The target was a DUF4258 domain-containing protein from Micrococcales.

Target sequence: MPIEWTTSAGKHKVPREDVLYAIANATGSEELQGHPGETTTVYVGHPHGQTDRYIEVIVAVRPPATLTIFHAMPLTDLYRHLI

Starting minibinder sequence: DAAFELSDDALELLILLMNRYREARRAARGRRGGRRRHRVSLRNARRLMRRFGEVFLNALRAQLRASRDDPEARRYLRRLLREFERIYRDAMRA

The predicted pose of the binder on its target:
């Protein structure tokens, strides 16, 4: 299973390893409106250990084995409640 | 199926999820600190496992099928699949 990274996921230059860390260690998440047949979720978490910074990451999961990351950037006020 | 084989990024995420779940589970068993705090952490770890578990199980099974000619890779993948299946079943029981 490749993780698909859209062009928009790279726009803010968040390293991919930081994105993966933040997903796996998310402090909060929220399901978003998405395309039929997939589940789209925003995750908020630290980009690595030993930091107070947060990032927001949006992931779409489509069965049987497709995972797309299309948004990753420093935390905005829109998702601050997910800390 | 080659389209579902794990990439390096996907394998990294899988391992991070497993490690997070193990840590949250240990904390929730009350070995240290307040159990209420660790229960909330286990809740998040379970939610992540429920979100990603099926796609990673499908990917691991596909990787095994694609690795028939590589015994070393198959041993690693079988152990990883067994461990992930155990964690996923535990996460789904609540």
């Amino acid at each position: 299973m490749p993780i698909e990274w859209t062009t928009s996921a790279g726009k803010h230059k968040v390293p991919r390893e930081d994105v993966l860390y933040a997903i796996a260690n998310a402090t909060g998440s929220e399901e978003l409106q998405g395309h039929p047949g997939e589940t789209t979720t925003v995750y908020v978490g630290h980009p690595h250990g030993q930091t107070d910074r947060y990032i927001e990451v949006i992931v779409a999961v489509r069965p049987p084995a497709t995972l797309t990351i299309f948004h990753a950037m420093p935390l905005t006020d829109l998702y601050r409640h997910l800390i | 199926d080659a389209a579902f084989e794990l990439s390096d990024d996907a394998l990294e995420l899988l391992i991070l999820l497993m490690n997070r779940y193990r840590e949250a589970r240990r904390a929730a068993r009350g070995r240290r600190g307040g159990r209420r705090r660790h229960r909330v952490s286990l809740r998040n770890a379970r939610r992540l496992m429920r979100r990603f578990g099926e796609v990673f199980l499908n990917a691991l099974r596909a990787q095994l099928r694609a690795s028939r000619d590589d015994p070393e890779a198959r041993r690693y993948l079988r152990r990883l699949l067994r461990e992930f299946e155990r964690i996923y079943r535990d996460a789904m029981r609540a």

All structures, and the effect of each sequence change on binding, were inferred by computation rather than measured.

## Variant 1: Leu48→Ala

Leu48, in the binder's second helix, rested against the target's Ala24 and Tyr43. The mutation Leu48→Ala was predicted to be affinity-neutral, so the starting design remained the baseline, the best design so far.

Alanine made no lasting contact, and the binder's Arg51 left the target's Thr39 and Thr41 to hydrogen-bond with Ser29. The leucine's packing was apparently dispensable, or was offset by this rearrangement.

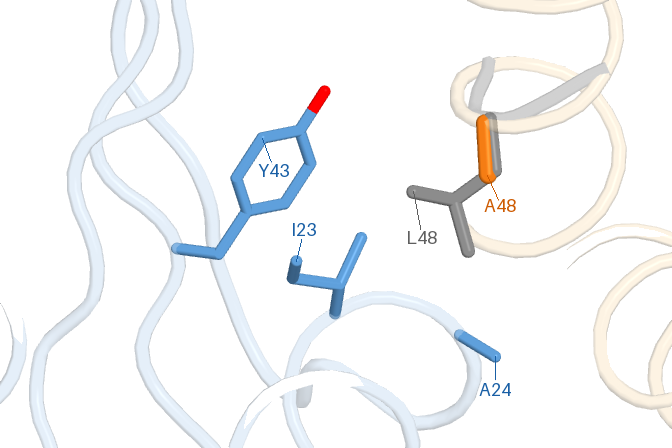
Leu48→Ala beside the target's Ile23, Ala24 and Tyr43, with the old side chain gray, the new one orange and target residues blue. Throughout, dashed lines are the polar contacts of just the one model drawn; the description keeps to bonds found in a majority of the models.

## Variant 2: Phe52→Lys

Phe52, also in the second helix, nestled among the target's Ile23, Tyr43, Val59, Val61 and Leu67. The Phe52→Lys variant lost a great deal of predicted affinity and was dropped.

The binder could no longer be placed reliably on the target. Burying a charge among these largely nonpolar side chains would be costly, which probably explained the loss.

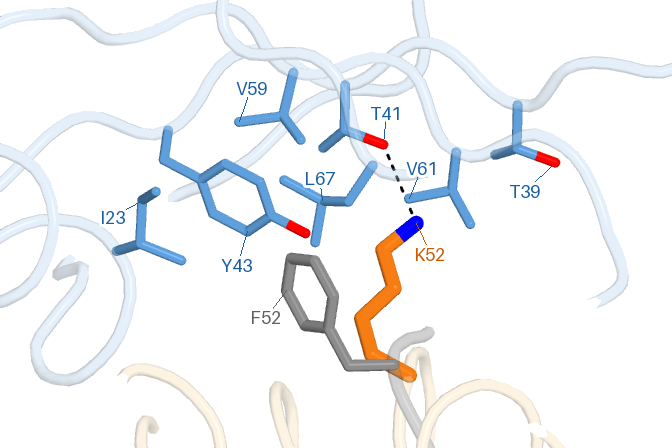
Phe52→Lys with the target's Ile23, Tyr43, Val59, Val61 and Leu67.

## Variant 3: Arg47→Ser

The binder's Arg47, in the second helix, only grazed the target's Ser29. Engineered into the baseline, Arg47→Ser preserved predicted binding, and the baseline stayed as it was.

Serine formed no persistent contact, while the binder's Arg51 shifted its packing from the target's Thr39 to Tyr43. So marginal a side chain presumably had little to lose by being shortened.

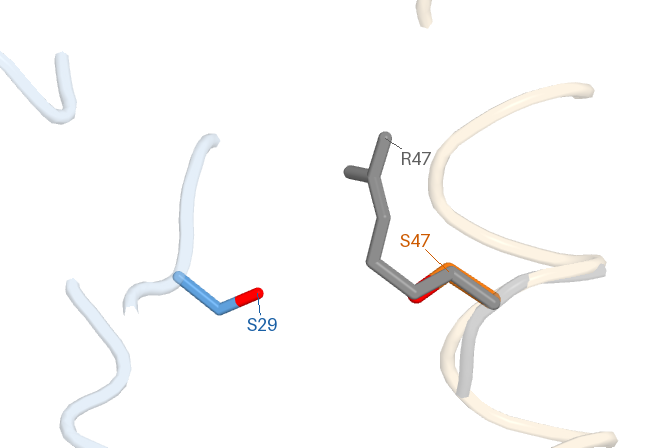
Arg47→Ser near the target's Ser29.

## Variant 4: Leu6→Asn

Leu6, in the loop before the binder's first helix, brushed the target's Met1. Leu6→Asn was computed to be affinity-enhancing and became the new baseline.

Asparagine lay against the target's Pro2. The binder's Phe4 and Glu5 lost their backbone hydrogen bonds to the target's Met1, and its Arg51 lost the bond to Thr41. A small polar residue may have suited this loop better than a little-used leucine, though the contacts alone did not explain the gain.

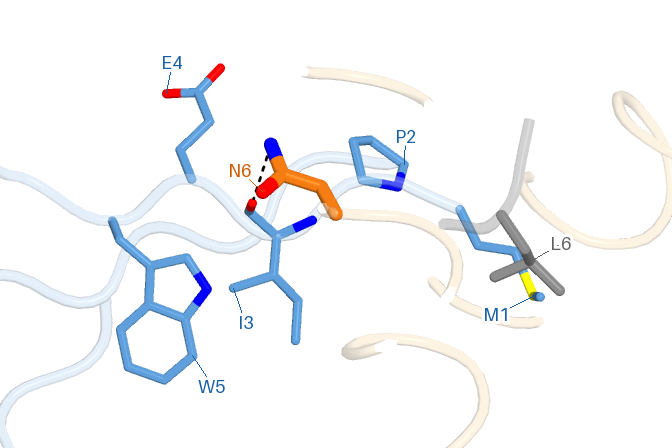
Leu6→Asn near the target's Met1, Pro2 and Ile3, with the old binder laid onto the new pose.

## Variant 5: Arg51→Leu

In this baseline, Arg51 of the binder's second helix lightly touched the target's Thr41, Tyr43 and Val61. The Arg51→Leu variant lost predicted affinity and was not kept.

Leucine settled against the target's Tyr43, but the binder's Arg20 lost hydrogen bonds to the backbone of the target's Ala24, Asn25 and Ala26. A bulky, purely nonpolar side chain may have been a poor match for a surface bearing hydroxyl groups.

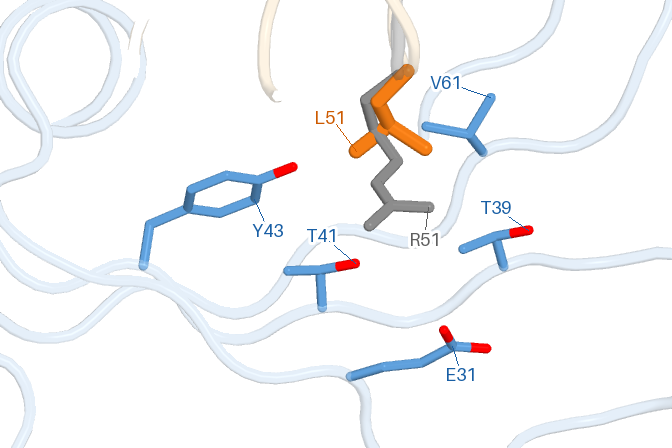
Arg51→Leu with the target's Thr39, Thr41, Tyr43 and Val61.

## Variant 6: Phe52→His

The binder's Phe52 still filled the pocket formed by the target's Ile23, Tyr43, Val59, Val61 and Leu67. Introducing Phe52→His greatly loosened modelled binding, and phenylalanine was retained.

Histidine hydrogen-bonded to Tyr43 and leaned on it and Val61, but lost Ile23, Val59 and Leu67. The binder's Arg20 also lost its bonds to the target's backbone at Ala24 and Ala26. Taken with the lysine result, this suggested that the pocket needed nonpolar bulk, which a smaller polar ring could not supply.

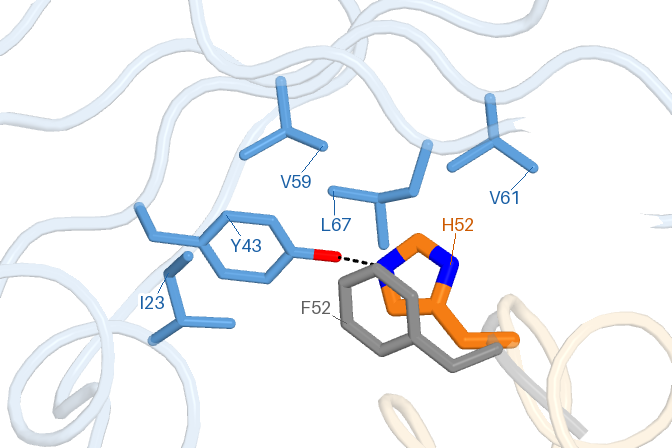
Phe52→His among the target's Ile23, Tyr43, Val59, Val61 and Leu67.

## Variant 7: Val55→Thr

Val55, a helical turn beyond the binder's Phe52, sat against the target's Val61 and Ala65. Val55→Thr was predicted to be affinity-reducing and was set aside.

Threonine kept Ala65 but traded Val61 for Met1, and the binder's Arg20 lost its bond to the backbone of the target's Asn25. Elsewhere, the binder's Arg37 gained a salt bridge to the target's Asp52, and its His38 met the target's His46 and Gly49, without rescuing the variant. Threonine resembles valine in shape, so the likely problem was its hydroxyl in a nonpolar patch.

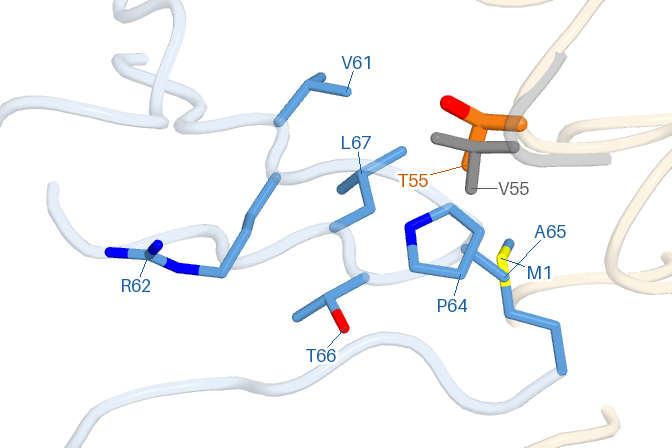
Val55→Thr with the target's Met1, Val61 and Ala65.

## Variant 8: Ala59→Val

Ala59, further along the binder's second helix, contacted the target's Met1. The Ala59→Val variant suffered a large fall in predicted affinity and was discarded.

Valine still touched Met1, and the binder's Arg51 gained a hydrogen bond to the target's Tyr43. In the binder's first helix, however, Ala10 lost the target's Ile3, and Arg20 lost its bonds to the backbone of Ala24 and Asn25. The branched side chain may have crowded a tight spot and disturbed how both helices were seated.

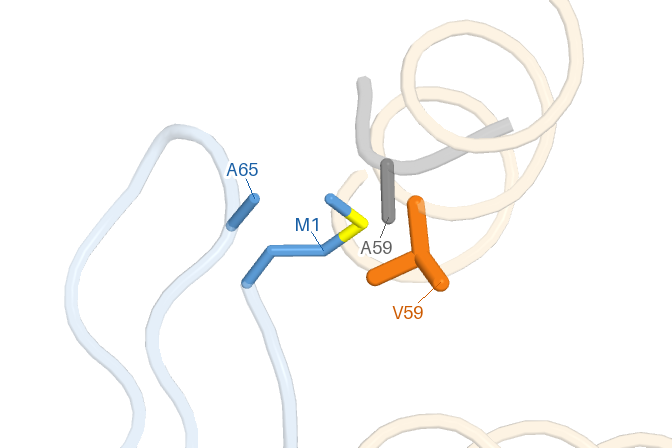
Ala59→Val beside the target's Met1 and Ala65.

## Variant 9: Leu16→Val

Leu16, in the binder's first helix, spanned the target's helical residues Leu20, Tyr21 and Ala24. Built into the baseline, Leu16→Val loosened predicted binding sharply and went no further.

Valine reached only Ala24, and the binder's Arg20 lost its bonds to the target's backbone from Ala24 to Ala26. New contacts from the binder's Arg37, His38 and Val40 did not compensate. Being nonpolar was evidently not enough: the site seemed to need leucine's reach, and valine is also less comfortable in a helix.

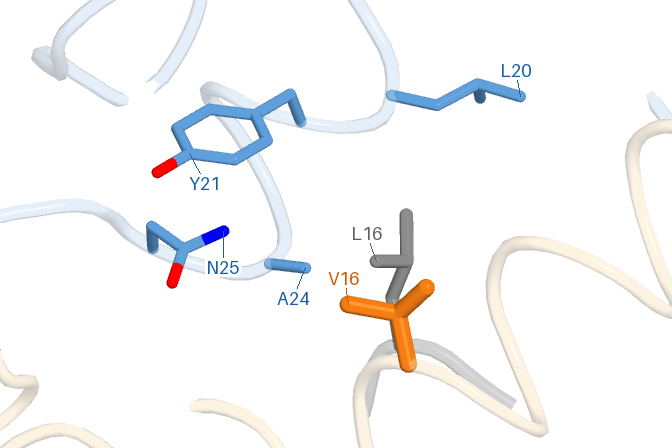
Leu16→Val facing the target's Leu20, Tyr21 and Ala24.

## Variant 10: Arg20→Val

Arg20, in the binder's first helix, hydrogen-bonded to the backbone of the target's Ala24, Asn25 and Ala26 and to the Asn25 side chain, while lying along Ala24 and Asn25. Arg20→Val was computed to be strongly affinity-reducing, so arginine stayed.

The pose shifted, leaving valine just skimming the target's Leu20. The binder's Asp9 lost the target's Trp5 and Leu20, while its Leu16 picked up the target's Arg16 and Glu17. Arginine's long, polar side chain had probably helped position the binder at the end of the target's helix, where backbone carbonyls are free to accept hydrogen bonds.

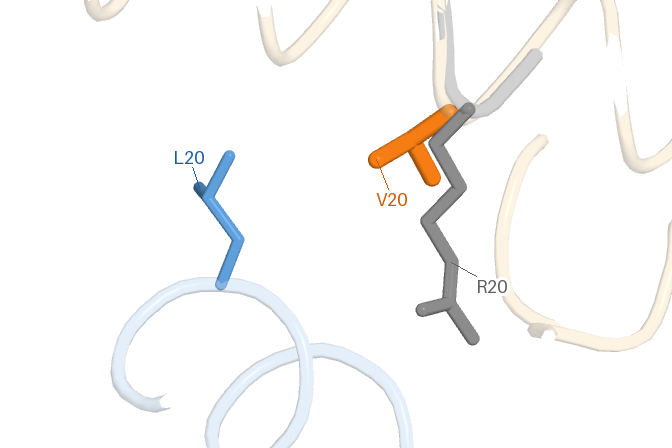
Arg20→Val near the target's Leu20, with the old binder laid onto the new pose.

## Variant 11: Val40→Arg

Val40, in the binder's second helix, had no regular contact with the target. The Val40→Arg variant gained predicted affinity and became the baseline, carrying Asn6 with it.

Arginine made no regular contact either, and the binder's Arg20 lost its bond to the backbone of the target's Asn25. The contacts did not explain the improvement. Arginine favors helices and tolerates solvent better than valine, so an effect on the binder's own fold was one possibility.

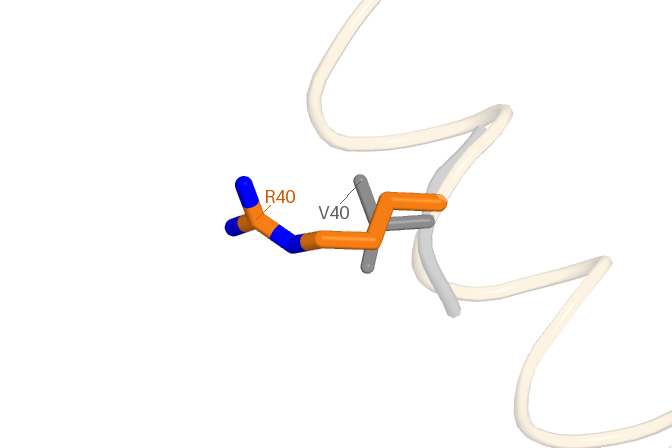
Val40→Arg, with no target residue close enough to be drawn.

## Variant 12: Leu17→Met

Leu17, in the binder's first helix, rested on the target's Ala24. Placed in the new baseline, Leu17→Met preserved modelled binding and was not adopted.

Methionine touched Ala24 only faintly, while the binder's Leu48 gained contact with the target's Ile23. This site appeared to tolerate another nonpolar side chain of similar size.

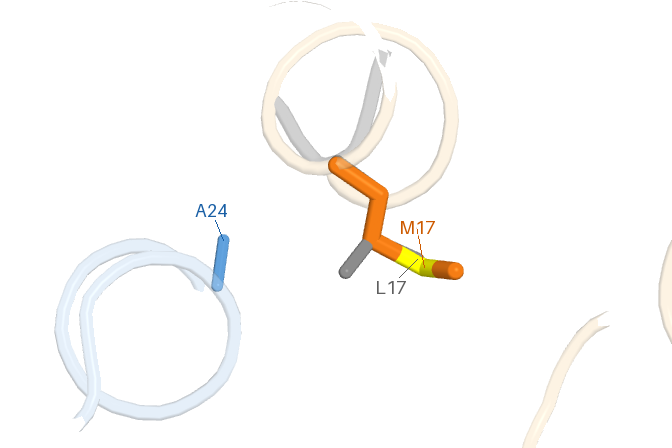
Leu17→Met beside the target's Ala24.

## Variant 13: Arg51→Leu

The binder's Arg51 now hydrogen-bonded to the target's Tyr43. In this background, Arg51→Leu was predicted to be affinity-reducing, and the baseline was unchanged.

Leucine lay against the target's Thr39 and Val61 and could not form the hydrogen bond. It had now fared poorly with two different sets of contacts, suggesting that added nonpolar bulk did not pay at this partly polar site.

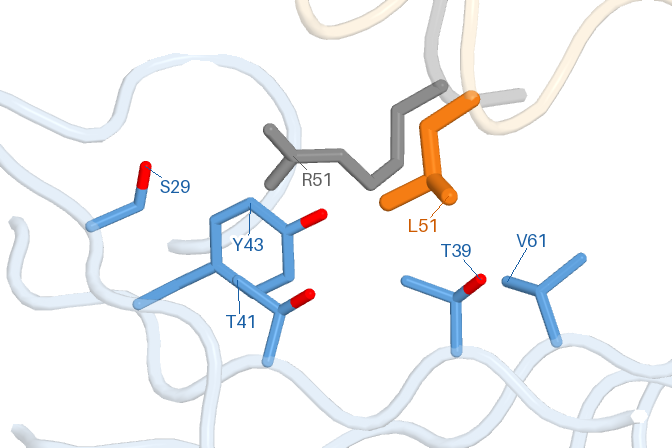
Arg51→Leu with the target's Thr39, Tyr43 and Val61.

## Variant 14: Arg20→Ala

In the current baseline, the binder's Arg20 leaned against the target's Asn25. The Arg20→Ala variant lost predicted affinity and was not carried forward.

Alanine only just reached the target's Ala24 and Asn25. Both short, nonpolar replacements had now set the design back, implying that arginine's reach mattered even where its hydrogen bonds were less evident.

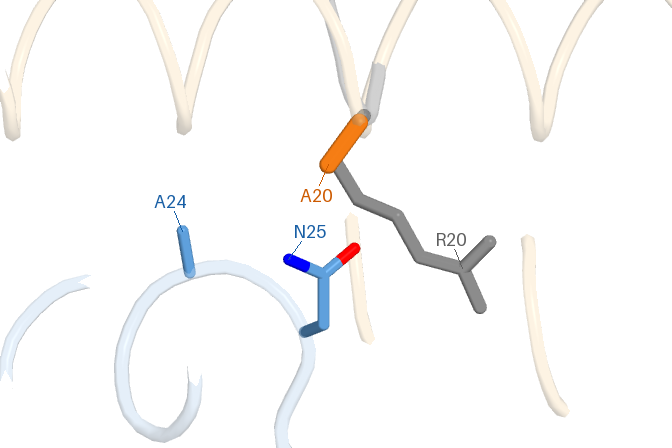
Arg20→Ala near the target's Ala24 and Asn25.

## Variant 15: Asn44→Glu

Asn44, in the binder's second helix, hydrogen-bonded to the backbone of the target's Thr27. Engineered into the baseline, Asn44→Glu left predicted binding about the same, and asparagine was kept.

Glutamate lost the bond and merely brushed the target's Thr27 and Gly28. The bond was probably worth little, as is common where water can take its place.

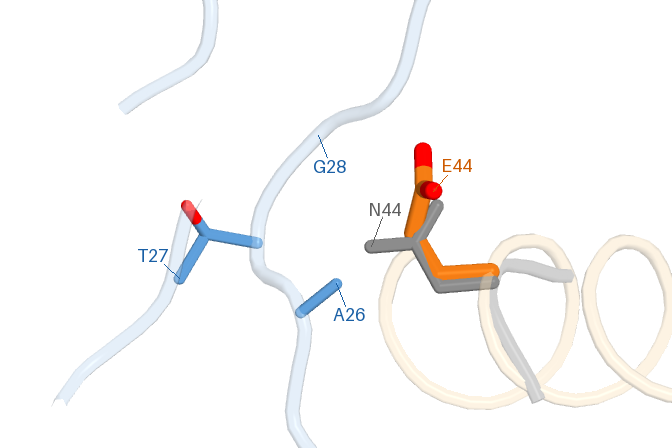
Asn44→Glu beside the target's Thr27 and Gly28.

## Variant 16: Arg51→Thr

The binder's Arg51 still held its hydrogen bond to the target's Tyr43. Arg51→Thr was computed to be affinity-enhancing and was adopted.

Threonine made only glancing contact with the target's Tyr43 and Val61. Nearby, the binder's Arg47 gained a hydrogen bond to the target's Ser29, and its Leu48 reached Ile23. Arginine's own bond was therefore not essential. A small polar residue may have let its neighbors settle while avoiding leucine's nonpolar bulk.

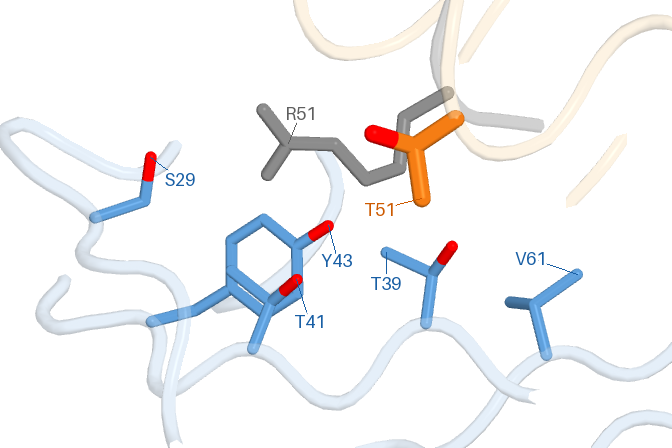
Arg51→Thr with the target's Ser29, Tyr43 and Val61.

## What the target favored

The best design combined Leu6→Asn, Val40→Arg and Arg51→Thr. Its predicted binding was far better than that of the starting design, and its interface was modelled with confidence.

Final sequence: DAAFENSDDALELLILLMNRYREARRAARGRRGGRRRHRRSLRNARRLMRTFGEVFLNALRAQLRASRDDPEARRYLRRLLREFERIYRDAMRA

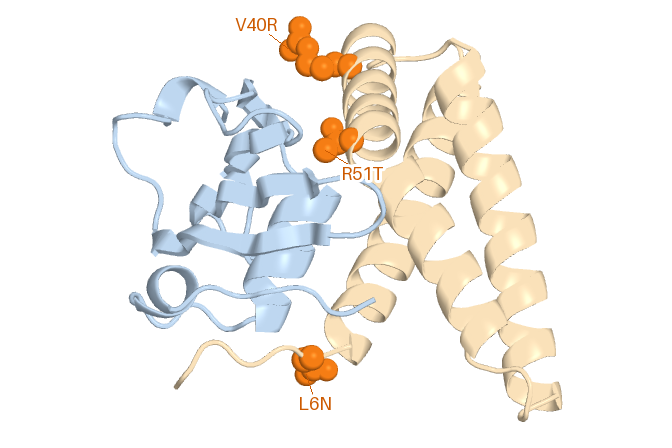
The final complex, with the target pale blue, the binder pale orange and the side chains that differ from the start shown as orange spheres.

The predictions favored a closely fitted nonpolar core. On the binder's second helix, this meant a large nonpolar ring at position 52 for the pocket of the target's Ile23, Tyr43, Val59, Val61 and Leu67, a nonpolar valine at 55, and a small alanine at 59 against the target's Met1. On the first helix, it meant leucine's reach at 16, across the target's Leu20 and Tyr21, and a long arginine at 20 beside the target's Asn25. The binder's Asp9, Ala10, Glu12, Leu13, Phe56 and Asn58 also contributed contacts, but were never varied.

Outside that core, the predictions preferred polar residues: asparagine at binder position 6, arginine at 40 and threonine at 51. Positions 17, 44, 47 and 48 each tolerated the one substitution tried. The changes they disfavored were charge or polarity at 52, a hydroxyl at 55, extra bulk at 59, short side chains at 16 or 20, and leucine at 51.